Review of a nanobody designed against a bacterial endosialidase

The chosen site on this bacterial endosialidase posed a problem of mixed chemistry. Its strands carried many small polar side chains and a few hydrophobic ones, while its loops were rich in acidic residues. A binder had to cover this surface without burying charged or polar groups that lacked partners. All structures and outcomes described here were computed, and none was tested by experiment.

Target sequence: MATVKELLRAEEDGTLSFGDYTLASKTKLDNYEFEGDLYKVKTFSEITKLEKNGMFVYESVPGSAVENFKETEKGVSFQVSAPEDVQFTLELEPESEYEVLIDGESAGKMTTNLSGKLSVSIELNPDENASVNVVKC

Starting nanobody (VHH) sequence: QVQLQESGGGLVQAGGSLRLSCAASGSTFNINAMGWYRQAPGKQREFVAISGITRTRYAGSVKGRFTISRDNAKNTVYLQMNSLEPEDTAVYYCNVINFLDEYWGQGTQVTVSA

In silico complex, binder last:
Amino acid sequence: MATVKELLRAEEDGTLSFGDYTLASKTKLDNYEFEGDLYKVKTFSEITKLEKNGMFVYESVPGSAVENFKETEKGVSFQVSAPEDVQFTLELEPESEYEVLIDGESAGKMTTNLSGKLSVSIELNPDENASVNVVKC
Amino acid sequence: QVQLQESGGGLVQAGGSLRLSCAASGSTFNINAMGWYRQAPGKQREFVAISGITRTRYAGSVKGRFTISRDNAKNTVYLQMNSLEPEDTAVYYCNVINFLDEYWGQGTQVTVSA
């Protein structure tokens, strides 16, 4: 099972990994310092959510585990795993077009809403890990 | 930057086999996916196969005949092509997704004679 038992950890490559969908009840980690920012994660079987400095970054329903999460001006990259299909939501630049790649294959172009939100549904099975790249057009 | 080196193309008779290789080098710190596309003369480039971290996908026309694999220690992707048909004749292109950037090889010719 590819879960983050620490709930949130920094990787040596400068990415973040977070989420433990095996937890039966909501579990939180606050005030995690990384690169000058404060992170909060909330995770269990029903949800995984990451905030940066009190602001939305990622949310999935149901819960997921995320590895090697990194966001830049060009977009966001991570791997996601869960025992079942999930819908995840990212906050990106408002009213902007992004191309979504799943395992390197385009799933199409999507435009963020006024709040910068972009939601993607992904098929997952136990022991699967999907690579996600969301690239600003 | 990522540099791609393809090899393994050539001429083969129908029913034969070839193995393509593509090695990625340079700033290869987050290779999310590696795969193969092909383009026959007068046709659009089409998907052949791709490997993410744990999942692979194939075009329907090659499923069961082609096998994609990766050697992550060498940042190399392979395409084993069996039971080749004249319709498989094309330039085969390596495709690599490194973080948020997409890279393409120069292509290697595969020709399958009847």
């Amino acid at each position: 099972m590819a879960t983050v038992k620490e709930l949130l950890r920094a990787e040596e490559d400068g990415t973040l990994s977070f989420g433990d969908y095996t937890l039966a009840s909501k579990t939180k980690l606050d005030n995690y310092e990384f690169e000058g920012d404060l992170y909060k994660v909330k995770t269990f079987s029903e949800i995984t959510k990451l905030e940066k400095n009190g602001m939305f970054v990622y949310e999935s329903v149901p819960g997921s585990a995320v590895e090697n999460f990194k966001e830049t001006e060009k977009g966001v990259s991570f791997q996601v795993s869960a025992p079942e299909d999930v819908q995840f939501t990212l906050e990106l630049e408002p009213e902007s077009e992004y191309e979504v790649l799943i395992d390197g294959e385009s799933a199409g172009k999507m435009t963020t809403n006024l709040s910068g939100k972009l939601s993607v549904s992904i098929e997952l099975n136990p022991d699967e890990n999907a690579s996600v790249n969301v690239v600003k057009c | 930057q990522v540099q791609l080196q393809e090899s393994g193309g050539g001429l083969v008779q129908a029913g034969g086999s070839l193995r393509l290789s593509c090695a990625a080098s340079g700033s290869t710190f987050n290779i999310n996916a590696m795969g193969w596309y092909r383009q026959a003369p007068g046709k659009q480039r089409e998907f052949v196969a791709i490997s993410g971290i744990t999942r692979t996908r194939y075009a329907g026309s090659v499923k069961g005949r082609f096998t994609i694999s990766r050697d992550n220690a060498k940042n190399t992707v392979y395409l084993q092509m069996n039971s080749l048909e004249p319709e498989d004749t094309a330039v085969y292109y390596c495709n690599v997704i490194n973080f948020l950037d997409e890279y393409w090889g120069q292509g290697t010719q595969v020709t399958v004679s009847a």

Residues are numbered sequentially along each chain, without an antibody numbering scheme. Each mutant carried one replacement in the nanobody and was compared with the current lead, initially the starting design.

1. The replacement I53->G removed a branched side chain from CDR2 that had only grazed target residues Q79, N129 and S131. Predicted affinity increased greatly, and the mutant became the current lead. G53 itself made only faint contact, but neighboring T54 gained backbone hydrogen bonds to target N129, and binder N32 gained a hydrogen bond to target S131. Some packing by binder T54 and I97 was lost. Glycine's small size or backbone freedom probably let the loop settle into a better position for hydrogen bonding.

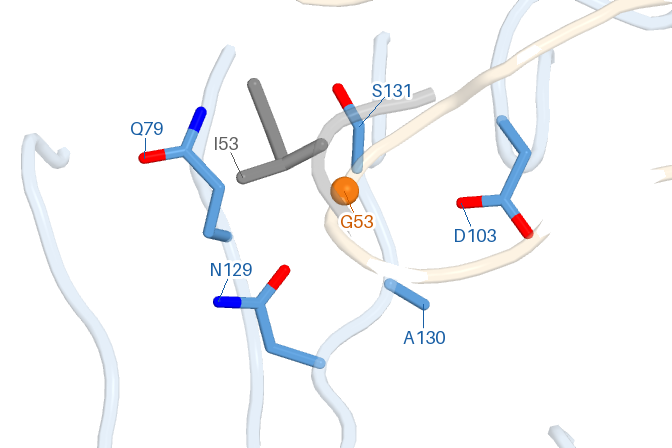
I53->G near target Q79, D103, N129, A130 and S131, with the old side chain in gray, the new one in orange and target residues in blue. These views use one predicted model apiece and draw its polar contacts as dashes; only those that persist from model to model count as bonds in the text.

2. R55->V replaced a CDR2 arginine that lay against target D103, E128 and A130, formed salt bridges with the acidic pair and hydrogen-bonded to the backbone of E123. The mutant was predicted to bind far worse and was dropped. No reliable binding mode emerged, so its contacts could not be read. Valine presumably lacked both the reach and the charge to engage these acidic loops.

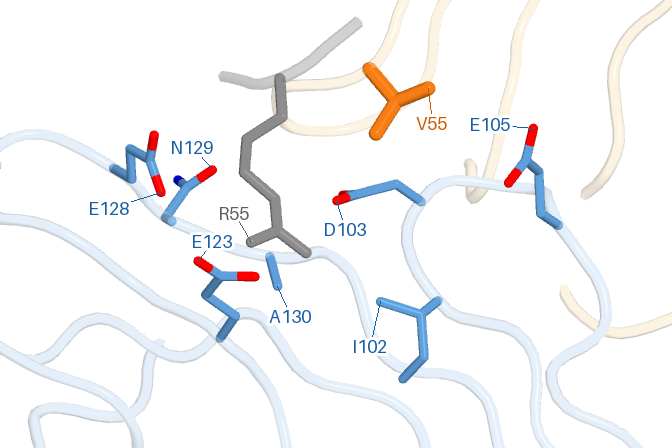
R55->V among target D103, E123, E128, N129 and A130.

3. In CDR3, F99 rested on target K70, T72 and S77 and made a backbone hydrogen bond to N133. F99->G was predicted to be deleterious, leaving the current lead in place. The backbone bond survived, but the ring's packing disappeared, as did the hydrogen bond from binder N32 to target S77. The ring probably supplied useful cover for this strand surface and may also have steadied N32.

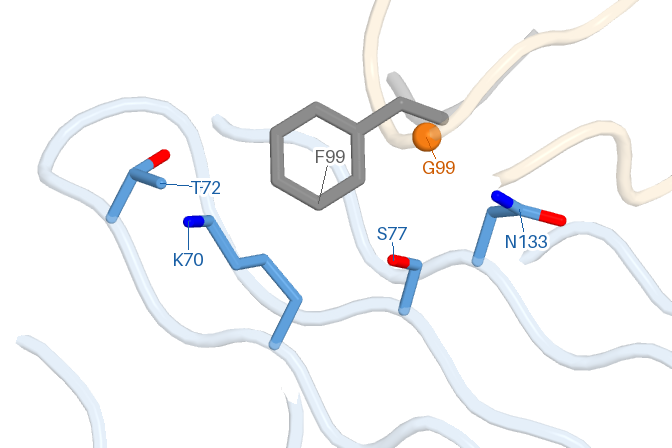
F99->G beside target K70, T72, S77 and N133.

4. I97->L swapped one isomer for another at a CDR3 position in light contact with target L101, G104 and N133. The replacement was predicted to be neutral and was not kept. Leucine sat more firmly against L101 and N133, and binder I50 gained contact with target E105. The position appeared to accept either hydrophobic shape, and the extra contacts brought no evident advantage.

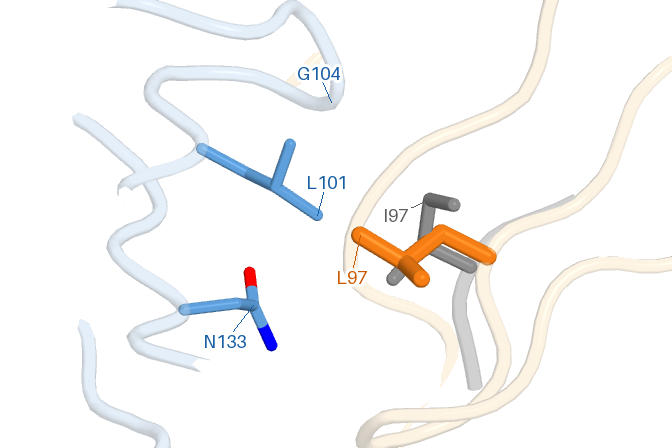
I97->L beside target L101, G104 and N133.

5. R57 in CDR2 lay along target E105 and formed a salt bridge with it. With R57->L, predicted affinity decreased, and the current lead stood. Leucine only brushed E105. The likely cost was placing a purely nonpolar side chain by an acidic surface, where it could offer neither charge nor a hydrogen bond.

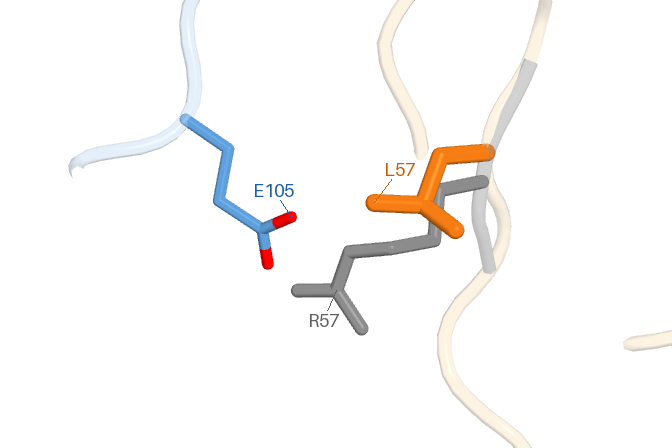
R57->L next to target E105.

6. N30->G removed a CDR1 side chain that loosely touched target D13, T15 and N68. This was expected to reduce affinity and was not adopted. G30 had no consistent contact with the target. The asparagine's weak contacts may have been worth something, or glycine may have made the loop too flexible.

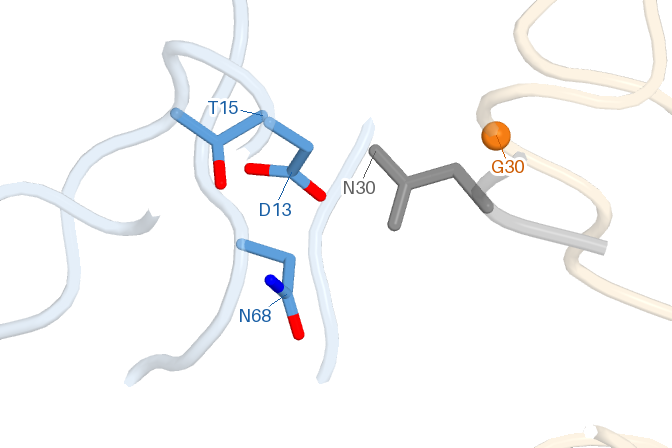
N30->G near target D13, T15 and N68.

7. L100->D put a carboxylate in CDR3 where leucine had nestled against target K74, G75 and V76. The replacement was predicted to be strongly deleterious and was discarded. The mutant could not be placed on the target with confidence. Despite the nearby lysine, aspartate probably suited this spot poorly, since it gave up hydrophobic packing and would be costly to strip of water.

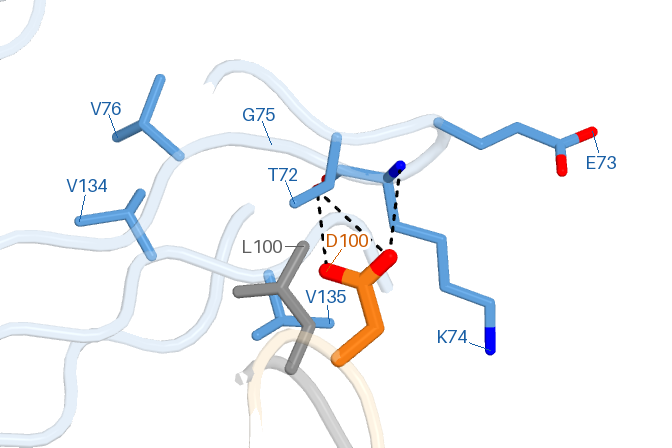
L100->D near target T72, K74, G75, V76 and V135.

8. G53->S added a small polar side chain to CDR2, where glycine made faint contact with target D103, N129, A130 and S131. The mutant was predicted to bind worse, so G53 stayed. Serine formed its own hydrogen bond to N129, and binder I97 regained packing with target L101. However, the bonds that had arrived with glycine, from binder T54 to N129 and from binder N32 to S131, were lost. Together with the original isoleucine, this suggested that even a small side chain here disturbed the loop's fit.

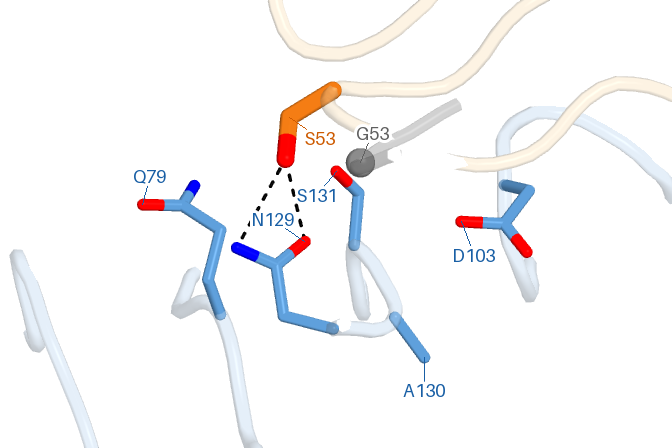
G53->S beside target Q79, D103, N129, A130 and S131.

9. L100->Y placed an aromatic ring at the CDR3 position that contacted target K74, G75 and V76. Predicted affinity decreased sharply, and leucine was retained. Tyrosine lay against T72, K74 and V135 instead, leaving G75 and V76. Binder I97 picked up contact with target G104, but binder D101 lost its salt bridge with K74. The ring was probably too large for leucine's niche and displaced the adjoining part of the loop.

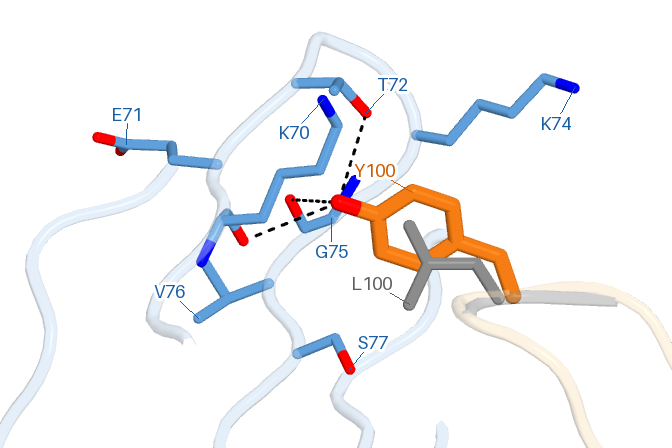
L100->Y near target T72, K74, G75 and V76.

10. G52->K introduced a long, positive side chain into CDR2, at a glycine that skimmed target D103, N129 and S131. The mutant was predicted to bind much worse and was set aside. It yielded no trustworthy model of the complex. Although D103 offered an opposite charge, there was probably no room for lysine, or the loop needed glycine's backbone geometry.

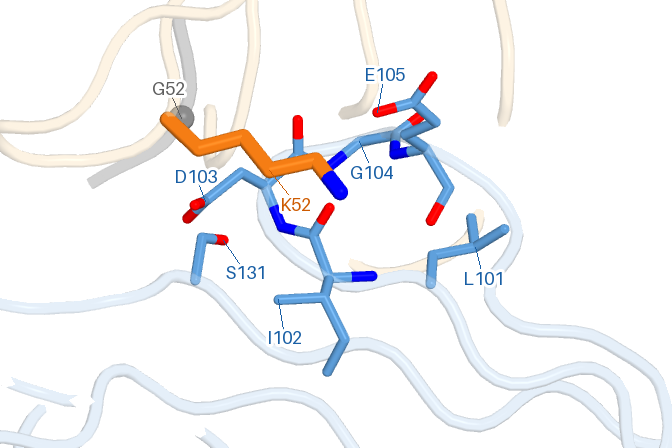
G52->K, overlaid on the earlier design's pose, near target L101, D103, G104, E105 and S131.

11. R55->S put a short hydroxyl side chain in place of the CDR2 arginine that bridged target D103 and E128 and reached the E123 backbone. This was expected to reduce affinity severely, so R55 remained. As with valine, no dependable pose was found. Polarity alone seemed insufficient, which pointed to arginine's length and charge as the important features.

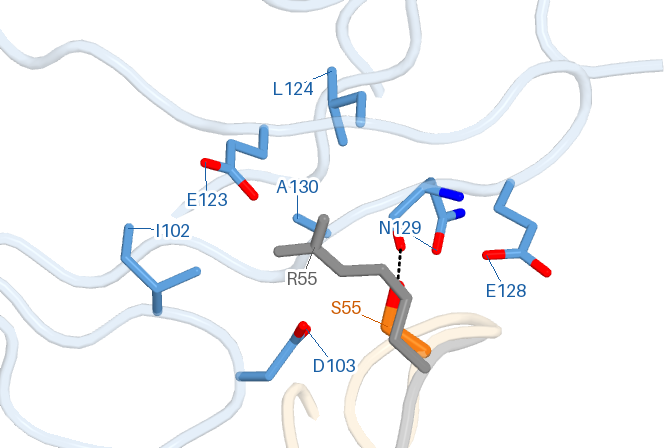
R55->S among target D103, E123, E128, N129 and A130.

12. N30->H brought an imidazole ring to the CDR1 position in loose contact with target D13, T15 and N68. The replacement was predicted to be beneficial, and this mutant, carrying G53 and H30, became the current lead. Histidine hydrogen-bonded to D13 and pressed against both D13 and N68. Binder F29 also gained packing with target T15, and binder I97 with target L101. Histidine probably combined enough bulk and polarity to engage a patch that asparagine had barely reached and glycine had left uncovered.

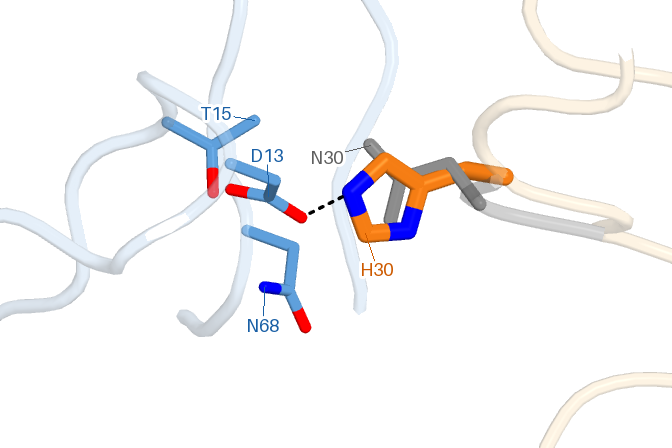
N30->H beside target D13, T15 and N68.

13. A33->M lengthened a CDR1 side chain that had lightly touched target D103 and G104. The mutant was predicted to bind far worse and was not carried forward. Methionine did lie against both residues, and binder G53, R55 and R57 all made new contacts. Meanwhile, binder F29 came away from target T15 and K70, and binder N32 lost its backbone hydrogen bond to S131. The added bulk may have shifted CDR1 off its seat, although the contacts alone did not explain so large a decline.

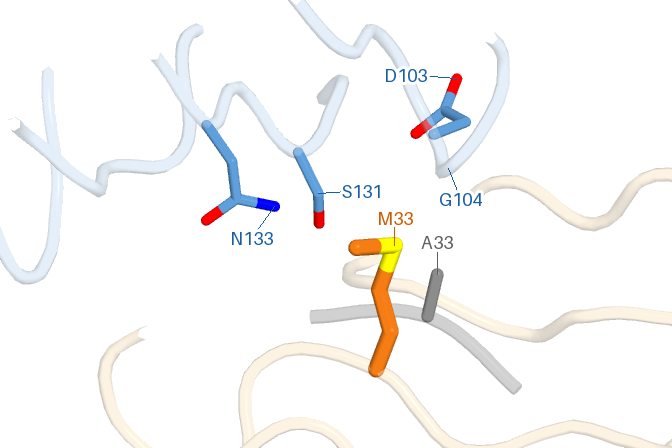
A33->M near target D103, G104, S131 and N133.

14. F99->Q exchanged the CDR3 ring covering target K70, T72 and S77 for a flexible amide. Predicted affinity decreased, and phenylalanine was kept. Like glycine, glutamine preserved the backbone bond to target N133 but lost both the ring's packing and the bond from binder N32 to S77. Binder L100 gained contact with T72 and S77, while binder F29 lost T15 and K70. Even this polar patch seemed to prefer a broad ring, probably because it could rest on the nonpolar parts of lysine and threonine.

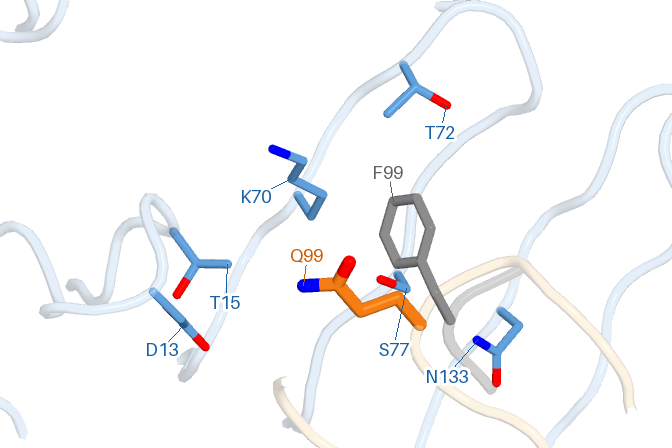
F99->Q near target T15, K70, T72, S77 and N133.

15. R57->H shortened the CDR2 side chain that formed a salt bridge with target E105. The replacement was expected to enhance affinity, and the mutant became the current lead. Histidine gave up that bridge, instead lying against target D103 and hydrogen-bonding to it. Set beside the leucine result, this suggested that the position needed a polar partner for the acidic surface, but not necessarily a salt bridge to E105.

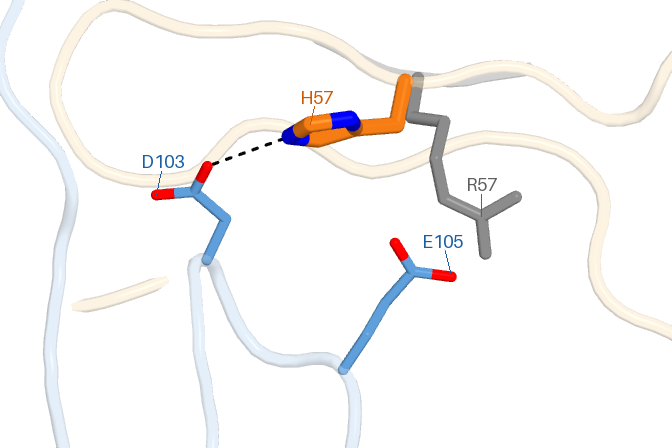
R57->H beside target D103 and E105.

The best design overall combined I53->G, N30->H and R57->H. It was predicted to bind far better than the starting nanobody, and its interface was modelled with confidence.

Final sequence: QVQLQESGGGLVQAGGSLRLSCAASGSTFHINAMGWYRQAPGKQREFVAISGGTRTHYAGSVKGRFTISRDNAKNTVYLQMNSLEPEDTAVYYCNVINFLDEYWGQGTQVTVSA

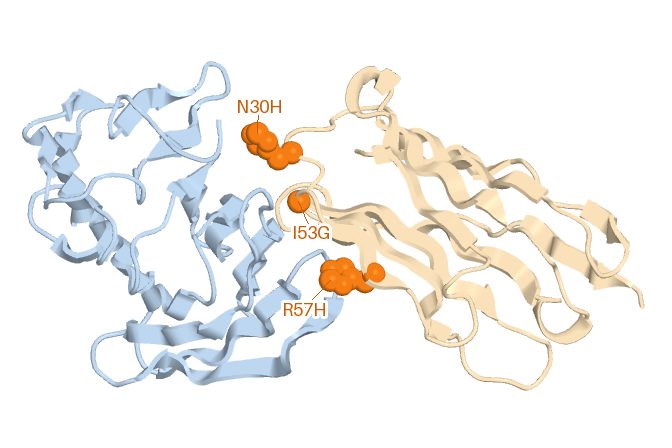
The final complex, with the target in pale blue, the binder in pale orange and the side chains that differ from the start as orange spheres.

At the target's acidic loops, the predictions favored a long, positive anchor in CDR2, with R55 bridging target D103 and E128. They preferred histidine at binder positions 30 and 57, where its ring could both contact and hydrogen-bond to target D13 and D103, respectively. Glycine did best at 52 and 53, and alanine at 33, probably by allowing the close approach needed for binder T54 and N32 to hydrogen-bond with target N129 and S131. In CDR3, the predictions favored the ring of F99 over target K70, T72 and S77, and the compact hydrophobe L100 against K74, G75 and V76, with binder D101 paired to K74. Position 97 accepted isoleucine or leucine.

The predictions argued against a short, uncharged residue at 55, a nonpolar one at 57, glycine at 30, loss of the ring at 99, and an acid or bulky ring at 100. They also disfavored added bulk at 33, 52 and 53, even where it created new contacts.